Q: An exposed isoleucine sits amid the helical binding site on this target, bacterial cyclic pyranopterin monophosphate synthase. How does a 66-residue minibinder meet it?

Target: MRLKHTRKQIHGMVDISGKSETTRTAVAASRIQFTPEAFKTLIDEGSPKGDVLETAKIAGIMAAKSTPSIIPMCHPLELSKVQVTFEVDKKALAVVARAEVVCLGRTGVEMEALTAAAAAALTIYDMMKWKDKGMIISEIKLLSKSGGKSGDYHRT

Starting binder: DDLEEEIRRLKDELQALIESGDGSEEEIKKLKKELIRLISKYFDDNNGGESEEMEPIVDFVLSIFR

A model of the two together, with the target as the first chain:
Amino acid sequence: MRLKHTRKQIHGMVDISGKSETTRTAVAASRIQFTPEAFKTLIDEGSPKGDVLETAKIAGIMAAKSTPSIIPMCHPLELSKVQVTFEVDKKALAVVARAEVVCLGRTGVEMEALTAAAAAALTIYDMMKWKDKGMIISEIKLLSKSGGKSGDYHRT
Amino acid sequence: DDLEEEIRRLKDELQALIESGDGSEEEIKKLKKELIRLISKYFDDNNGGESEEMEPIVDFVLSIFR
Repeated sequence: MRLKHTRKQIHGMVDISGKSETTRTAVAASRIQFTPEAFKTLIDEGSPKGDVLETAKIAGIMAAKSTPSIIPMCHPLELSKVQVTFEVDKKALAVVARAEVVCLGRTGVEMEALTAAAAAALTIYDMMKWKDKGMIISEIKLLSKSGGKSGDYHRT
Repeated sequence: DDLEEEIRRLKDELQALIESGDGSEEEIKKLKKELIRLISKYFDDNNGGESEEMEPIVDFVLSIFR
């Protein structure tokens, strides 16, 4: 008799032991703004252009999985899906990273999505800073979430 | 699967080039770029998941040229 169910005390984390498991989805975005010269370099490079965004995709996916190590109030979760995609805005000289996270669980995945989007933008910054240290990462924001008992969120 | 095996093969090739000292900087960068593309595809195919065997391979490839 050495297996015990002990009462859970969580300092600084939300207690989710009484919540139902549902499919939880969240979508977040971030934005990175370039100078014209750095943006041209990002667009005009051949195979290396894929390397910047492909590396940022991998970094965002890994960051979503590592969110409990970064955001100490988040529960460790087994994620069902992490998808990171990019939109290149040639008019604004910017890249928007979009992260979608899905989990079957008892808490939302907003922080995983936000962390993924932020890490993707930071990775783009790191890979392009040899050209432009003045890039601005901004608008790290939740776009939508679903599956929680408090209802859905959709940014207008 | 075939993509995991291809990634493992190229990672072994890259690691051998680095350890032997035979690879040029350009050759090593080309292999890393190819591995990044394949790893990105692997994550897309697996909804962001990865096997336990792939985890250290991804870490190794990302650590090069830090």

A: That residue is target Ile58, and the binder's second helix surrounds it with Ile36, Ile39, Ser40 and Phe43. The following loop reaches target Lys65 and a neighbouring strand, while the third helix touches target Met62. All structures and outcomes here are computed predictions, not measurements.

Q: Verdict on histidine in place of the binder's Ser40, with glutamine in place of Gly48?

A: Predicted to be strongly detrimental. Ser40 hydrogen-bonds to target Glu54 and Lys57, and the backbone of loop residue Gly48 to target Lys65. The variant has no reliable placement on the target, so its contacts are unknown and neither substitution can be singled out.

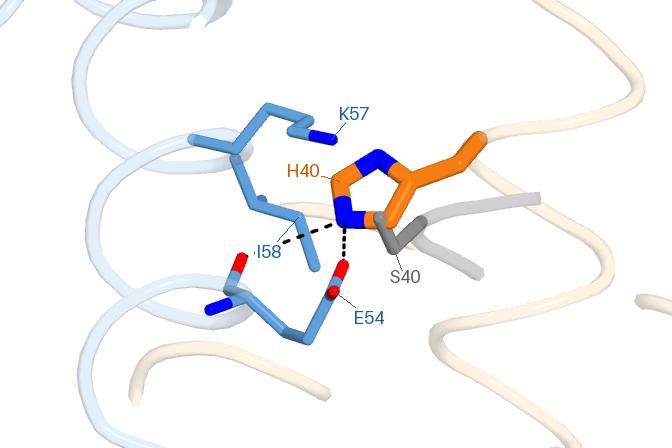
Histidine in place of Ser40, with the old side chain gray, the new one orange, and target Glu54, Lys57 and Ile58 blue. Here and below, any dashes link polar atoms that lie close in one sampled model; the text goes by what most predictions agree on, which may be fewer bonds.

Q: Rate leucine in place of Ser40, with tryptophan in place of Phe43: helps, hurts, or neutral?

A: Hurts badly, in the prediction. Phe43 originally rests on target Ile58 and Ile61, but no trustworthy complex emerges for the variant. Leucine cannot make serine's side-chain hydrogen bonds, and both substitutions add bulk, so lost bonding or crowding could be responsible.

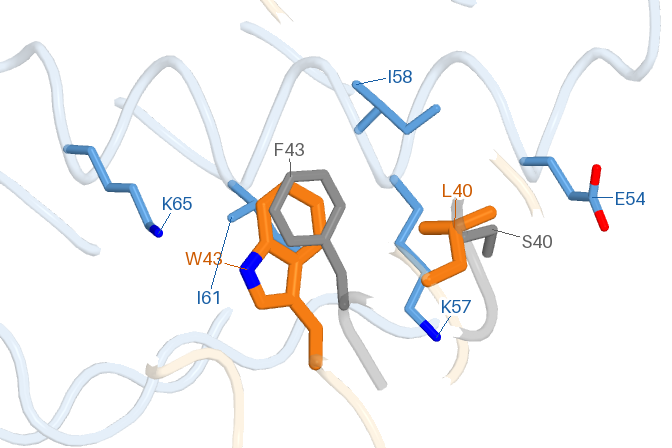
Leucine in place of Ser40 and tryptophan in place of Phe43, with target Glu54, Lys57, Ile58 and Ile61.

Q: Is leucine in place of Phe43 better, worse, or the same as the running best?

A: About the same, as modelled. Leucine covers target Ile58 and Ile61 as the ring does and also reaches target Met62, which binder Leu62 stops touching. An aromatic ring appears unnecessary here. The starting design remains the running best.

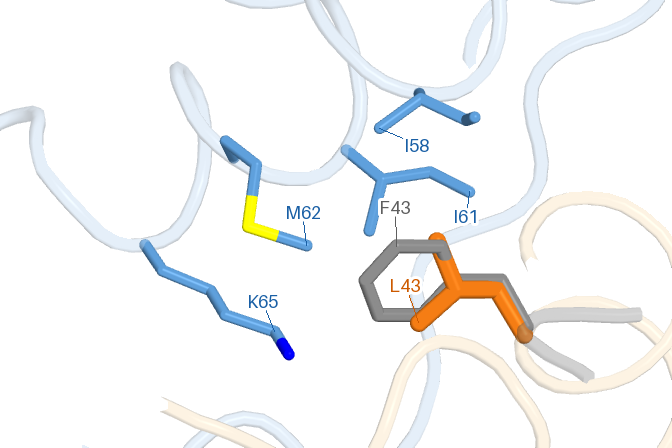
Leucine in place of Phe43, beside target Ile58, Ile61 and Met62.

Q: Verdict on methionine in place of Leu62?

A: Beneficial, by prediction, and it is carried forward. From the third helix, leucine touches only the target's Met62. Methionine keeps that contact and extends to target Ile58. Its longer, flexible side chain probably lets this helix join the hydrophobic cluster around the isoleucine, shielding more of it from water.

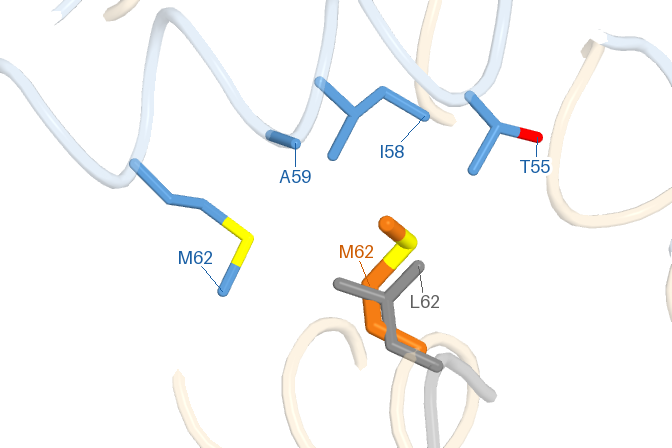
Methionine in place of binder Leu62, with target Ile58, Ala59 and Met62.

Q: How does methionine in place of Asn47 rate, together with leucine in place of Gly48?

A: It is predicted to hurt greatly. In the loop, Asn47 lies against target Lys81 and forms a backbone-to-backbone hydrogen bond with target Val82, whereas Met47 only grazes target Ser80. Leu48 meets target Lys65, Leu79 and Val82 but loses glycine's hydrogen bond, and binder Met62 parts from target Met62. The added packing apparently cannot repay the lost backbone bonds.

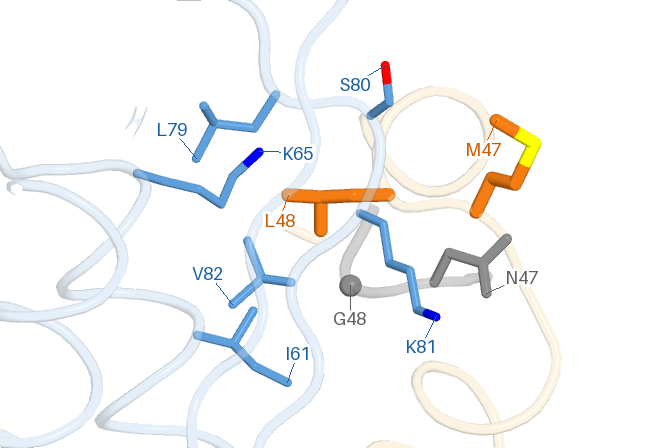
Methionine in place of Asn47 and leucine in place of Gly48, near target Lys65 and Leu79 through Val82.

Q: Is tyrosine in place of Gly48, with tryptophan in place of Phe65, better, worse, or the same?

A: Far worse, as computed. Tyr48 merely brushes the target strand. The loop's backbone bonds to target Lys65 and Val82 disappear, as does Ser40's contact with target Ile58. Binder position 65 has no lasting target contact either way, which makes the glycine substitution the likelier cause.

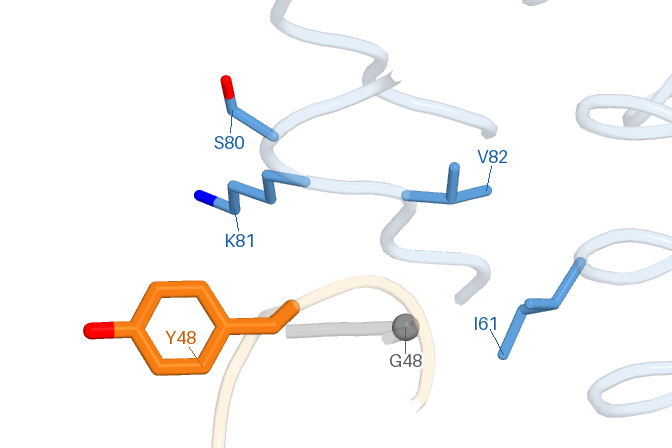
Tyrosine in place of Gly48, with target Ser80, Lys81 and Val82.

Q: Verdict on leucine in place of Ile36?

A: Detrimental, in the prediction. Both side chains lie against target Glu54 and Ile58. Leucine adds target Thr55, but binder Lys33 loses touch with target Asp51. The two are isomers, so the position of isoleucine's branch may simply fit this surface better.

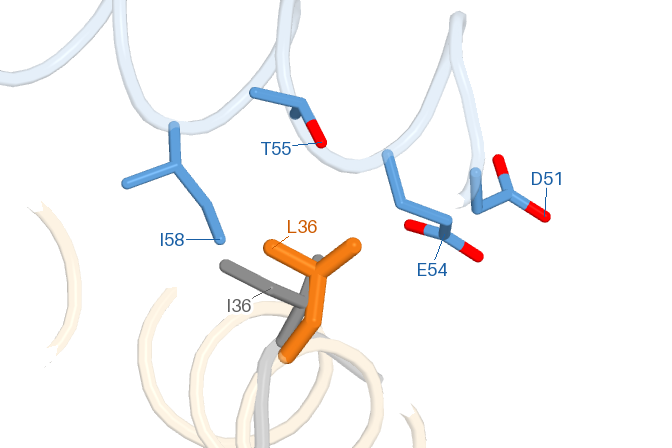
Leucine in place of Ile36, with target Asp51, Glu54, Thr55 and Ile58.

Q: Rate glutamate in place of Asn47: helps, hurts, or neutral?

A: Neutral, as modelled, so asparagine stays. Glutamate preserves both the contact with target Lys81 and the backbone bond to target Val82. That bond uses no side-chain atoms, which may explain the tolerance, and a negative charge beside the lysine brings no evident gain.

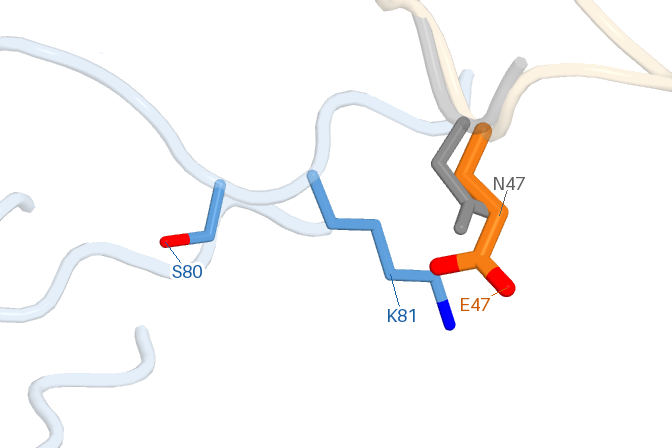
Glutamate in place of Asn47, beside target Ser80 and Lys81.

Q: Is valine in place of Lys33 better, worse, or the same as the running best?

A: Predicted to be much the same, and it is not kept. Lys33, on the second helix, leans on target Asp51, while valine only skims target Gly50 and Asp51. This peripheral contact seems to contribute little.

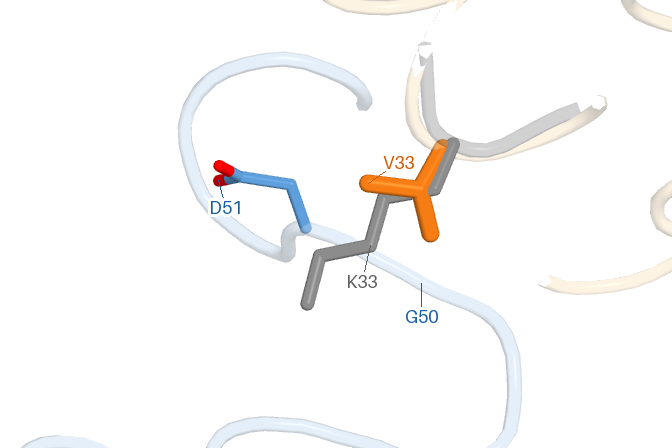
Valine in place of Lys33, near target Gly50 and Asp51.

Q: Verdict on valine in place of Lys29, with leucine in place of Phe43?

A: Neutral, by prediction, and neither is retained. Position 29, on the second helix, hardly reaches target Pro48 with either residue. Leu43 maintains the packing against target Ile58 and Ile61, while binder Lys33 shifts from target Asp51 to Gly50.

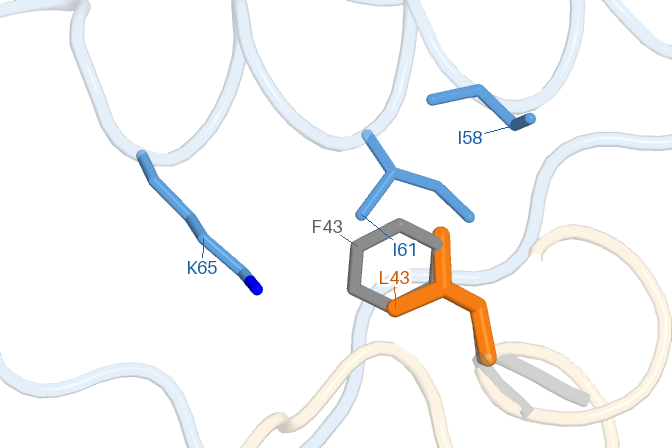
Leucine in place of Phe43, with target Ile58, Ile61 and Lys65.

Q: Rate methionine in place of Gly49, with asparagine in place of Asp59.

A: The pair helps, as computed, and both join the running best. Gly49 scarcely meets target Lys65, whereas methionine stretches from the loop along target Leu79, Ser80, Lys81 and Val82. Position 59, on the third helix, only grazes target Met62 before and after. The new packing is the likelier source of the gain, though neither substitution is tested alone.

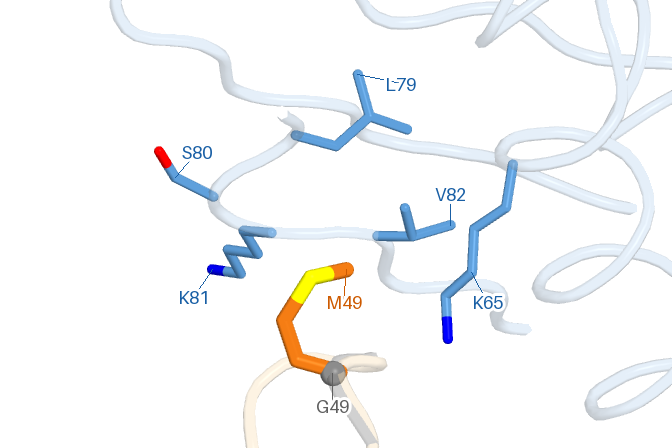
Methionine in place of Gly49, with target Lys65 and Leu79 through Val82.

Q: Is asparagine in place of Lys33, with tyrosine in place of Ser40, better, worse, or the same?

A: Far worse in the prediction, with no dependable bound arrangement. In the running best, Lys33 touches target Asp51 and Ser40 bonds to target Glu54 and Lys57. Since position 33 tolerates valine, suspicion falls on tyrosine, whose ring may not fit where serine does.

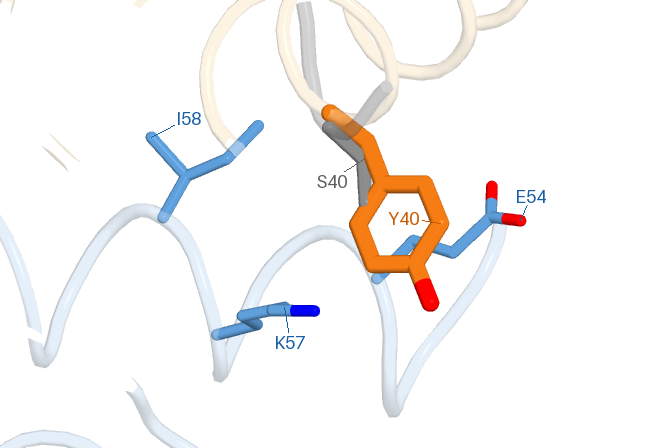
Tyrosine in place of Ser40, with target Glu54, Lys57 and Ile58.

Q: Verdict on tyrosine in place of Ile39, with glutamate in place of Gly48?

A: Severely detrimental, as modelled. Ile39 normally presses on target Ile58, and Gly48 bonds to target Lys65. The variant's position is too uncertain to show what replaces them. Glycine permits backbone shapes that other residues resist, so the loop may be distorted, but tyrosine could also contribute.

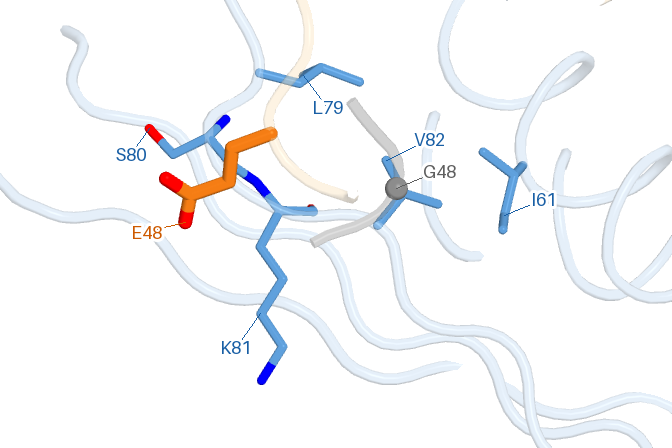
Glutamate in place of Gly48, overlaid on the earlier design's pose, with target Ile61 and Leu79 through Val82.

Q: Rate valine in place of Lys29, with aspartate in place of Lys33: helps, hurts, or neutral?

A: Neutral, by prediction. Asp33 trades lysine's packing against target Asp51 for a hydrogen bond to its backbone and a contact with target Gly50. Val29 comes just within reach of target Pro48, and binder Met62 picks up target Ala59. The extra contacts bring no clear benefit, and both lysines stay.

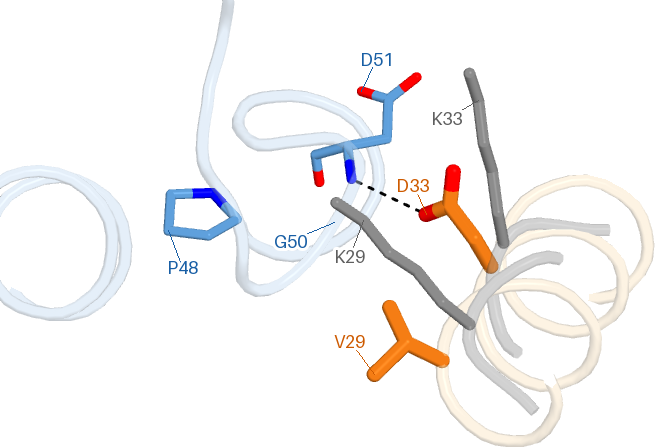
Valine in place of Lys29 and aspartate in place of Lys33, with target Pro48, Gly50 and Asp51.

Q: Is leucine in place of Ile28, with aspartate in place of Lys33, better, worse, or the same?

A: About the same, as computed, so neither is adopted. Position 28, on the second helix, makes no persistent target contact with either residue. Asp33 only brushes target Gly50 and Asp51 this time, while binder Lys29 settles against target Pro48. This edge appears to accept several arrangements.

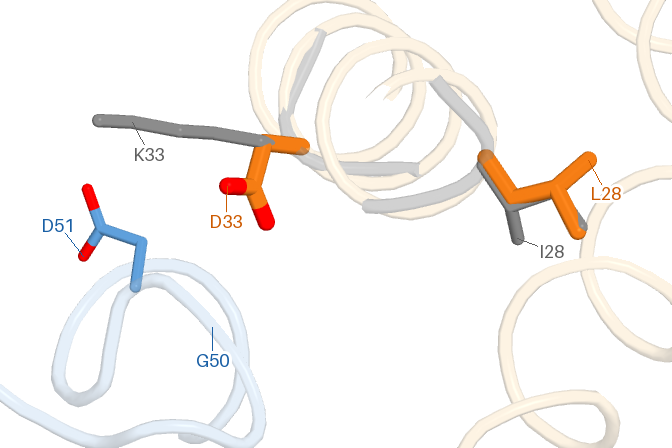
Leucine in place of Ile28 and aspartate in place of Lys33, with target Gly50 and Asp51.

Q: Verdict on leucine in place of Phe43, with tyrosine in place of Asn59?

A: Predicted neutral, leaving the running best unchanged. Leucine again covers target Ile58 and Ile61, and tyrosine, like asparagine, scarcely reaches target Met62. Binder Met49 exchanges target Lys81 for Lys65, and binder Met62 adds target Ala59.

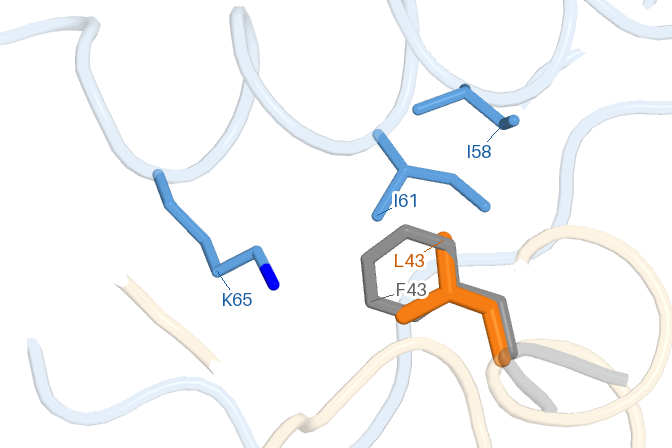
Leucine in place of Phe43, near target Ile58, Ile61 and Lys65.

Q: Rate asparagine in place of Gly48, with tryptophan in place of Met49.

A: The pair hurts greatly, as modelled. Asn48 loses the bond to target Lys65, and Trp49 rests on that lysine instead of the strand. Asn47's backbone bond to target Val82 also goes. Binder Val58 gains a contact with target Met62, apparently too little to compensate. Either substitution could be dislodging the loop.

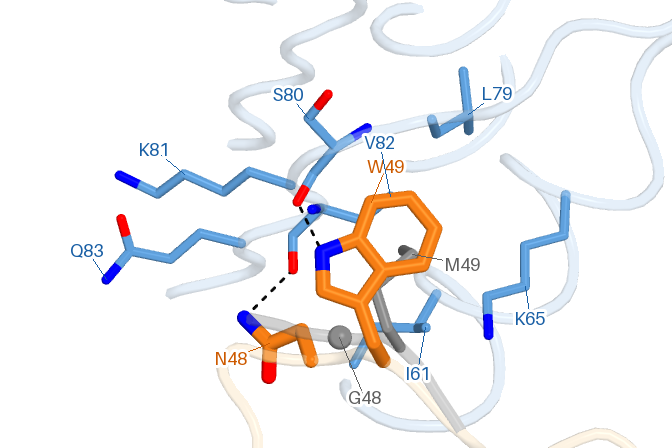
Asparagine in place of Gly48 and tryptophan in place of Met49, with target Lys65 and Leu79 through Gln83.

Q: Which design comes out best overall?

A: The one with methionine in place of Leu62, methionine in place of Gly49 and asparagine in place of Asp59. It is predicted to be far better than the start, and its interface is modelled with confidence.

Final binder: DDLEEEIRRLKDELQALIESGDGSEEEIKKLKKELIRLISKYFDDNNGMESEEMEPIVNFVMSIFR

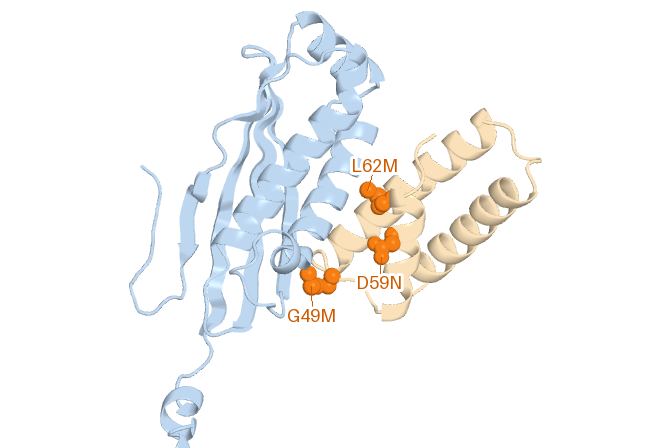
The whole final complex, with the target pale blue, the binder pale orange and the side chains that differ from the start as orange spheres.

Q: What does this target want from a binder?

A: The predictions favor hydrophobic cover over target Ile58, Ile61 and Met62. On the binder, that means isoleucine rather than leucine at 36, Ile39 alongside it, phenylalanine or leucine at 43, and methionine at 62. A flexible methionine at 49 appears to extend the packing onto the target strand.

Around that patch, the favored design keeps small, polar Ser40 bonded to target Glu54 and Lys57, with salt bridges from binder Asp44 to target Lys57 and binder Glu50 to target Lys65, although no variant tests those acids. Its loop holds target Val82 through the backbone at 47, where asparagine or glutamate serves, and target Lys65 through Gly48.

The predictions argue against enlarging Ser40 or Gly48: every variant that does so fares far worse, though each carries a second substitution. Binder positions 28, 29, 33 and 59 seem more forgiving. Overall, the predictions favor added hydrophobic reach that leaves the serine and loop hydrogen bonds intact.